# Swaps in a nanobody against a DUF2461 protein

The target is a DUF2461 domain-containing protein from Bacteroidales.

Target sequence: MKNIVEFLTQLKENNNRDWFTANKDAYKKAEKEFAEFTEKLIEGISKFDPLINNLHAKDCTFRIYRDVRFSPNKEPYKTHMAAYVCPKGKKSGLAGYYFHVEAPGSDYIGGHLLATGIHMPDPKVLQSIREDILDHGDSFDKAVKKAKGFELDQDLKLKKVPKDFPQDYKYGEYLKLKSYTLGKVVSDEFILSDKLLENCLTEYKKGLDFNNILNRAANFAFEEI

Starting nanobody, numbered sequentially rather than by an antibody scheme: QVQLVESGGGLVQAGGSLRLSCAASGNISSADGAGWYRQTPGSQRELVATIGVRETYGAGNTNYVDSVKGRFTISGDNAKNTVYLQMSSLKPEDTAVYYCNLQYYKWGGDLAYAYWGQGTQVTVSS

Modelled complex:
Amino acid sequence: MKNIVEFLTQLKENNNRDWFTANKDAYKKAEKEFAEFTEKLIEGISKFDPLINNLHAKDCTFRIYRDVRFSPNKEPYKTHMAAYVCPKGKKSGLAGYYFHVEAPGSDYIGGHLLATGIHMPDPKVLQSIREDILDHGDSFDKAVKKAKGFELDQDLKLKKVPKDFPQDYKYGEYLKLKSYTLGKVVSDEFILSDKLLENCLTEYKKGLDFNNILNRAANFAFEEI
Amino acid sequence: QVQLVESGGGLVQAGGSLRLSCAASGNISSADGAGWYRQTPGSQRELVATIGVRETYGAGNTNYVDSVKGRFTISGDNAKNTVYLQMSSLKPEDTAVYYCNLQYYKWGGDLAYAYWGQGTQVTVSS
């Protein structure tokens, strides 16, 4: 992970096409190391989450190029590397395990992140999640609380419980969410540890029940019986 | 949908101070970040300062362009849904239209949405 952080730090300070082209070998080395870590992460997760199977790093990792078409920031490259290990890959719409390493001084997350869940779910998946919480709210609450050290993201909320749901429901605050993610910011020391993989897997296990609930609801929405 | 309104701009002498405000019609802690950008005629909008506003993580982390470090301070007040830029030791080169924004990112790092204000003029006379 050290080479990856060093490359991202240099990229943050030199975020332009000329520098990137001149340093493309350093990028390829960092990308390869991140892909190798991601392969190990996929394999480790598959031992406790049977929905994680038949995946490779390319199914879970993101390109370094920023989509700047609608952004006020025209810097061409991301100053982070991330993997989103979901059943069927990062774009499946299913709940998964998110790993994020970021250069110091970047303004995306502002640090390194471990997270689980579904970020910005499709509206029909969101509706299904809310229905599942209505029917099984105590189990959802237990799954959130089992993820010790993770925080349920409260930042994407509706002002009111959605109209289709009881306005005075015990877990109505969960129904207001537009994303269902548990996040844990980790230090540089955590990222640079020789035990990084082992520590990540220990943390991600805490989110398994949360992901299972979300994936039950997401699969129901996609199957639409 | 969030509407943003900047205020606090105006004419000031070099060495002076201004405080810009950006009032949001919605909850700013629902965003990942907030920022101030500035633009002079004929140029692209440039970053001035950013702050993390997400309540669960990243909140309070700040970044500044080198030319304003030590002179400008960005802050947020989630209770008032307002982002501030405290500007001190102003220089003529700080003259620009200042815009605030709120930014929402997808996992993987691509911008999902950004909301912008109309801008407020800051003019620093020598």

All structures and binding effects here are computed and, however reasonable they look, have not been measured.

## Step 1: Y105→G and D110→S

Swapping Y105→G and D110→S in CDR3 gives a predicted loss against the starting nanobody, our first reference. There, binder D110 forms a salt bridge with target K78, and binder Y105 grazes target H119 and M120. The variant cannot be placed reliably, so the lost charge and a floppier loop are only possible causes.

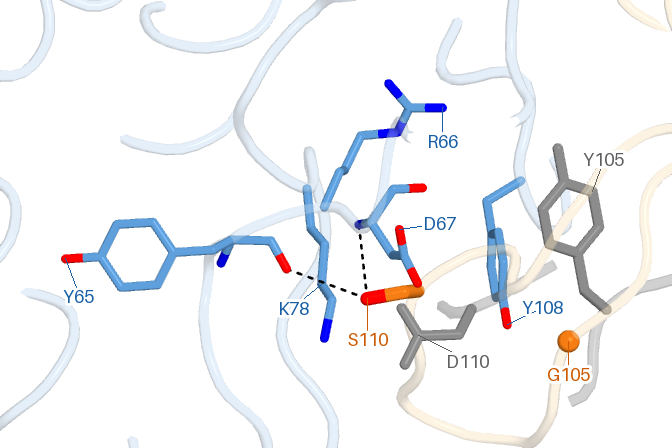
Y105→G and D110→S near target K78 and Y108, with old side chains gray, new ones orange and target residues blue. The close-ups each come from a single predicted structure, whose polar contacts are dashed; the description keeps to bonds found in a majority of the models.

## Step 2: N101→R and D110→L

A predicted loss follows the CDR3 swaps N101→R and D110→L. Binder N101 has no stable target partner, but leucine at 110 cannot keep the salt bridge to target K78. That may matter, though the variant's binding position is uncertain.

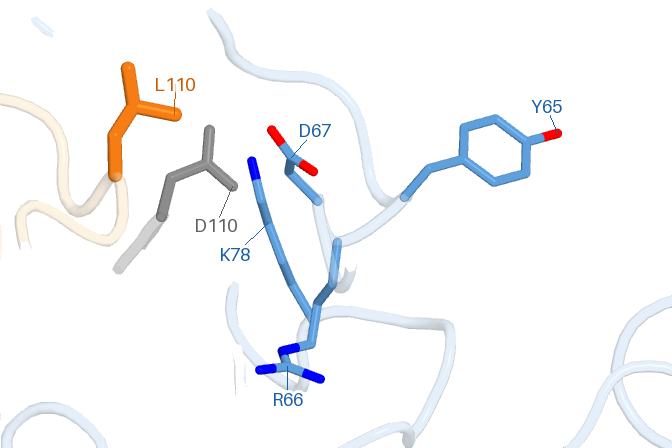
D110→L, overlaid on the reference pose, near target R66, D67 and K78.

## Step 3: G109→S and A112→L

G109→S with A112→L, both in CDR3, brings a predicted loss. In the reference, binder G109 skims target K78, H80 and Y108, while binder A112 rests against target M120. Larger side chains may crowd these spots, but no dependable model of the variant shows this.

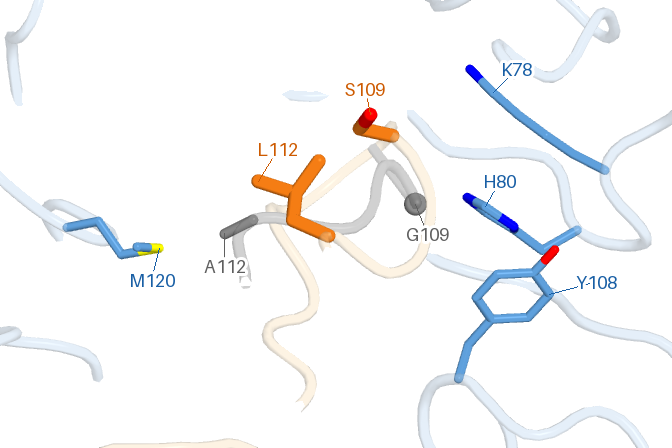
G109→S and A112→L with target K78, H80, Y108 and M120.

## Step 4: R54→K and T56→L

The CDR2 swaps R54→K and T56→L leave predicted binding essentially unchanged. Lysine preserves arginine's salt bridges to target D153 and D155, suggesting that either positive side chain serves. Leucine turns threonine's glancing contact with target E151 and D153 into packing. Neither swap is kept.

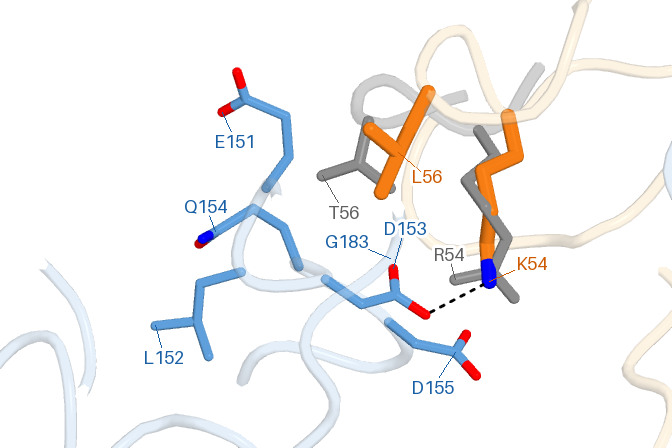
R54→K and T56→L beside target E151, D153 and D155.

## Step 5: W107→Q and D110→W

For W107→Q and D110→W in CDR3, the result is a predicted loss. Binder W107 nestles among target Y84, Y98, A115, H119 and T181, mostly strand residues. Glutamine probably fills this site poorly, and tryptophan at 110 has no charge for target K78. The variant has no trustworthy pose, and either swap could be responsible.

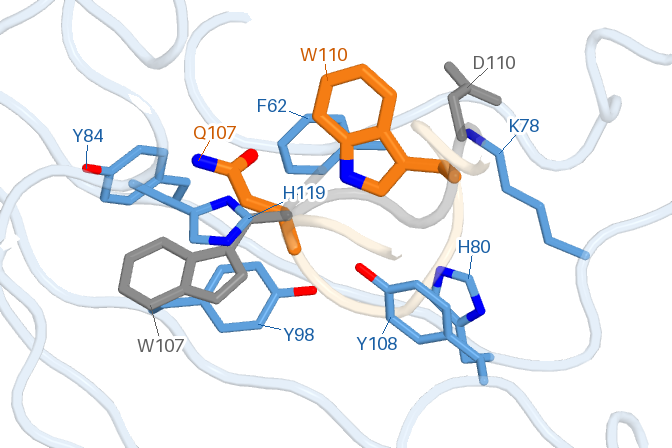
W107→Q and D110→W, overlaid on the reference pose, with target K78, Y84, Y98 and H119.

## Step 6: R54→L and L111→V

R54→L in CDR2 and L111→V in CDR3 produce a predicted loss. Binder R54 pairs with target D153 and D155, whereas binder L111 only brushes target F70 and S71. Losing the charge seems the likelier cause, although the variant's placement is unresolved.

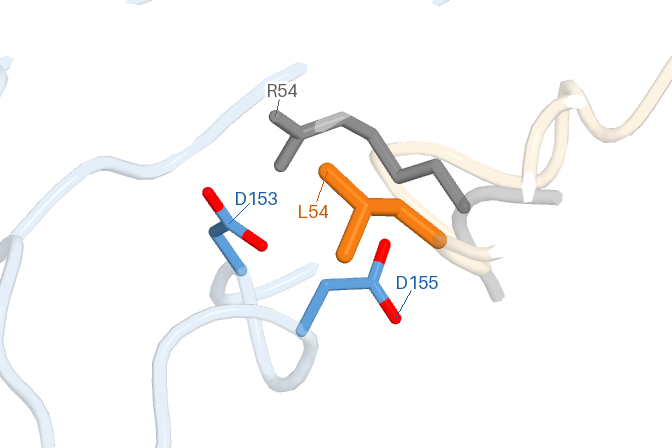
R54→L beside target D153 and D155.

## Step 7: G33→R and Y105→L

Together, G33→R in CDR1 and Y105→L in CDR3 yield a large predicted gain. Where glycine has no lasting contact, arginine lies against target D107 and Y108 and forms a salt bridge with the aspartate. Leucine replaces a loosely engaged tyrosine, meets target Y108 and hydrogen-bonds through its backbone to target H119. Binder T50 and T56 add hydrogen bonds to target D107 and D153, respectively.

Both swaps plausibly help by engaging the same target loop, one through charge and one through nonpolar contact. This design becomes the reference.

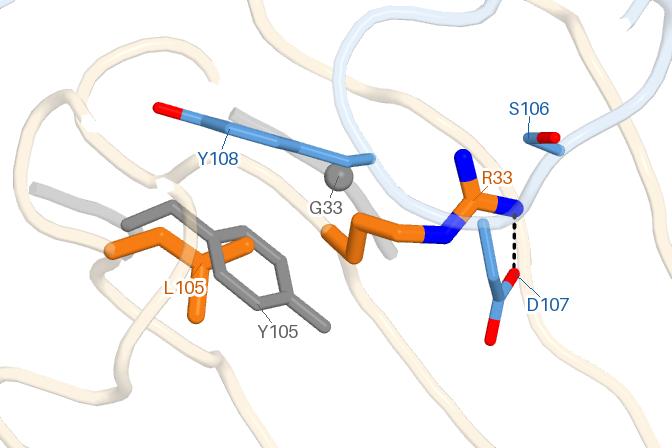
G33→R and Y105→L with target S106, D107 and Y108.

## Step 8: T56→Y and G109→I

Pairing T56→Y in CDR2 with G109→I in CDR3 leads to a predicted loss. Tyrosine reaches target G183 but gives up threonine's side-chain hydrogen bonds to target D153 and D155. Isoleucine makes little contact, and neighboring binder G108 loses its backbone hydrogen bond to target H80, perhaps because the branched residue distorts the loop.

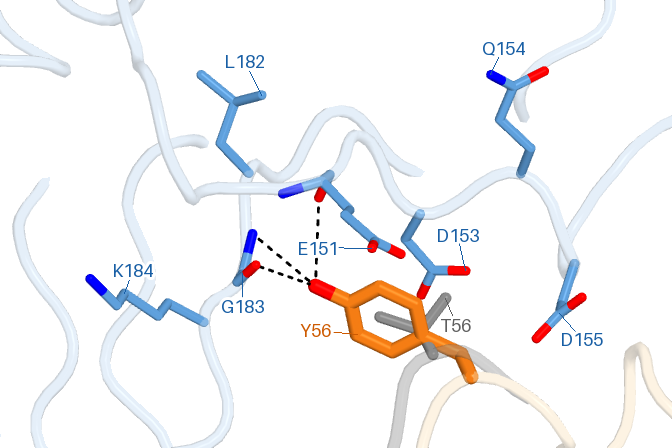
T56→Y among target D153, D155 and G183.

## Step 9: G108→A and L111→F

In CDR3, G108→A and L111→F amount to a predicted loss. Alanine retains the backbone hydrogen bonds to target K78, H80 and Y98 and adds contact with target F62. Phenylalanine engages target F70, S71 and P72 more fully than leucine. These local contacts do not explain the result, though binder T56 also loses its hold on target D153.

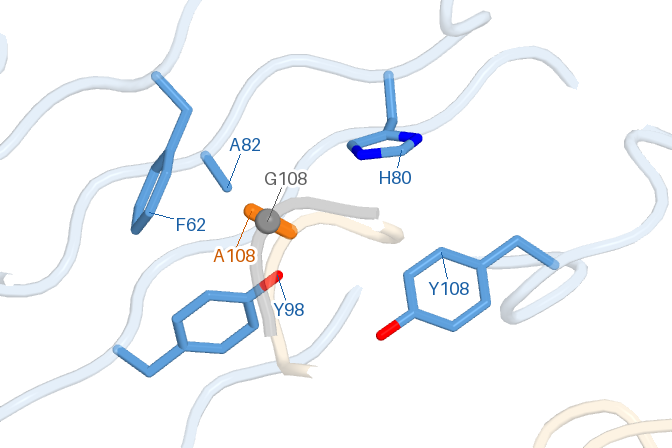
G108→A near target F62, H80 and Y98.

## Step 10: R33→N and T56→S

R33→N in CDR1 plus T56→S in CDR2 registers as a predicted loss. Asparagine bonds to the backbone of target D107 but lacks arginine's salt bridge and its contact with target Y108. Serine keeps the bonds to target D155 while releasing target D153. Both shorter side chains may simply reach too little of the acidic surface.

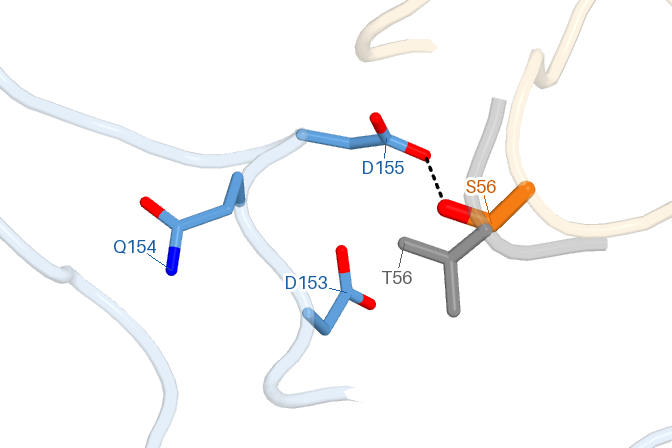
T56→S beside target D153, Q154 and D155.

## Step 11: S30→A and E55→R

A predicted gain comes with S30→A in CDR1 and E55→R in CDR2. Alanine leans on target L156 as serine does. Arginine replaces a negative charge close to target D155 with a salt bridge. Turning repulsion into attraction is the likeliest explanation, though the swaps are not tested separately. Both carry forward into the new reference.

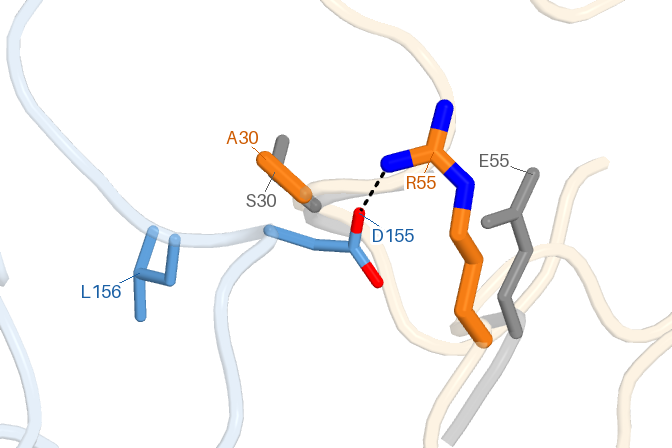
S30→A and E55→R with target D155 and L156.

## Step 12: G52→S and T56→L

The CDR2 pair G52→S and T56→L delivers a predicted gain. Serine sits against target D107, where glycine has no steady contact, and leucine fits more closely than threonine against target E151 and D153. Binder R33 also gains a hydrogen bond to the backbone of target D107.

T56→L is part of the neutral pair in step 4, so the benefit may come from serine or depend on the changed surroundings. Both swaps join the reference.

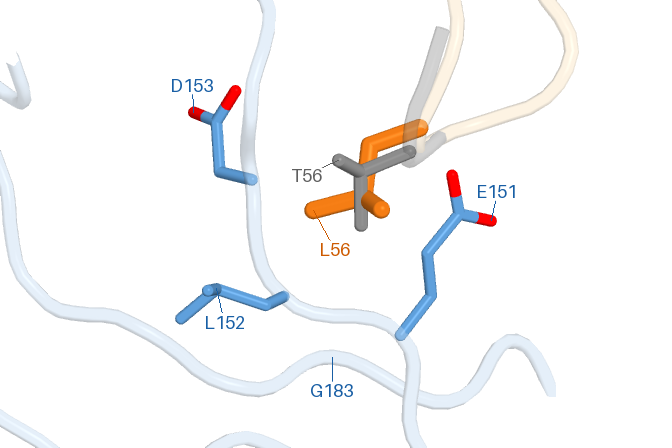
T56→L among target E151, L152, D153 and G183.

## Step 13: S52→L and D110→L

With S52→L in CDR2 and D110→L in CDR3, there is a large predicted loss. Binder L52 extends serine's contact with target D107 to target Y108 and I109, but framework contacts with target N73 and G105 disappear. Binder L110 forfeits the salt bridge to target K78 and finds no replacement. Lost charge, added bulk or both may be responsible.

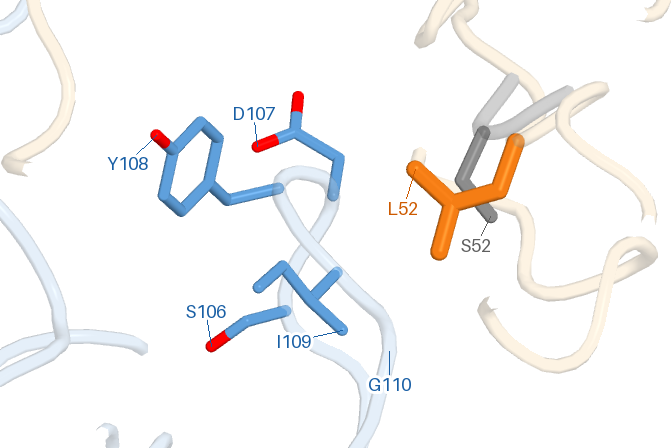
S52→L beside target D107, Y108 and I109.

## Step 14: Y57→F and G108→Q

Y57→F in CDR2 and G108→Q in CDR3 incur a large predicted loss. Phenylalanine keeps tyrosine's contacts with target I109 and L113. Glutamine reaches target F62, but its backbone retains only the bond to target H80, losing those to target K78 and Y98. This suggests that the loop needs glycine to seat closely.

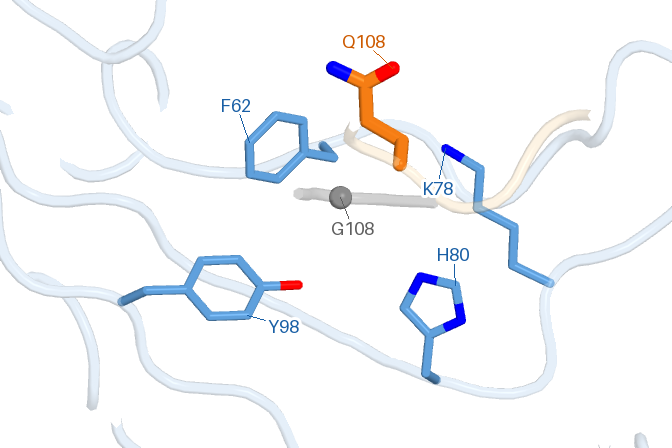
G108→Q with target F62, K78, H80 and Y98.

## Step 15: K106→R and G109→L

The outcome of K106→R and G109→L in CDR3 is a large predicted loss. Binder position 106 loses its backbone hydrogen bond to target Y108, and arginine only grazes target H119 and M120. Unlike glycine, leucine contacts target F62 and makes a backbone bond to target Y108. However, binder A30 and D32 lose their packing, so the bulkier CDR3 may shift how CDR1 sits.

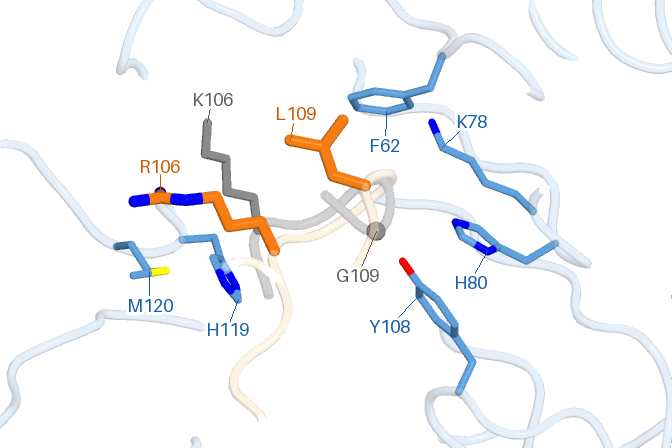
K106→R and G109→L near target F62, Y108, H119 and M120.

## The resulting design

The best design is the reference from step 12, a large predicted gain over the start with a confidently modelled interface. It carries S30→A, G33→R, G52→S, E55→R, T56→L and Y105→L.

Final sequence: QVQLVESGGGLVQAGGSLRLSCAASGNISAADRAGWYRQTPGSQRELVATISVRRLYGAGNTNYVDSVKGRFTISGDNAKNTVYLQMSSLKPEDTAVYYCNLQYLKWGGDLAYAYWGQGTQVTVSS

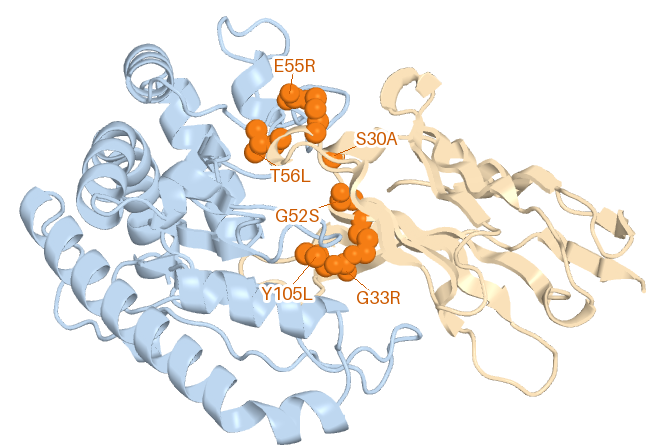
The final complex, with the target pale blue, the binder pale orange and side chains that differ from the start as orange spheres.

## What this target wants

The predictions favor positive side chains facing the target's acidic loops: binder R33 at target D107, and binder R54 and R55 at target E151, D153 and D155. Lysine appears acceptable at binder position 54. Around these charges, they favor a small residue at binder 30, serine at 52, leucine at 56 and 105, and an aromatic ring at 57.

In CDR3, the models favor keeping W107 in its tyrosine-lined site, G108 for its backbone hydrogen bonds, G109 beside it and an acidic D110 opposite target K78. Every variant replacing one of these shows a predicted loss, though always alongside another swap. The predictions argue against enlarging those glycines, removing paired charges or placing an acid beside target D155, and extra packing alone does not ensure a predicted gain.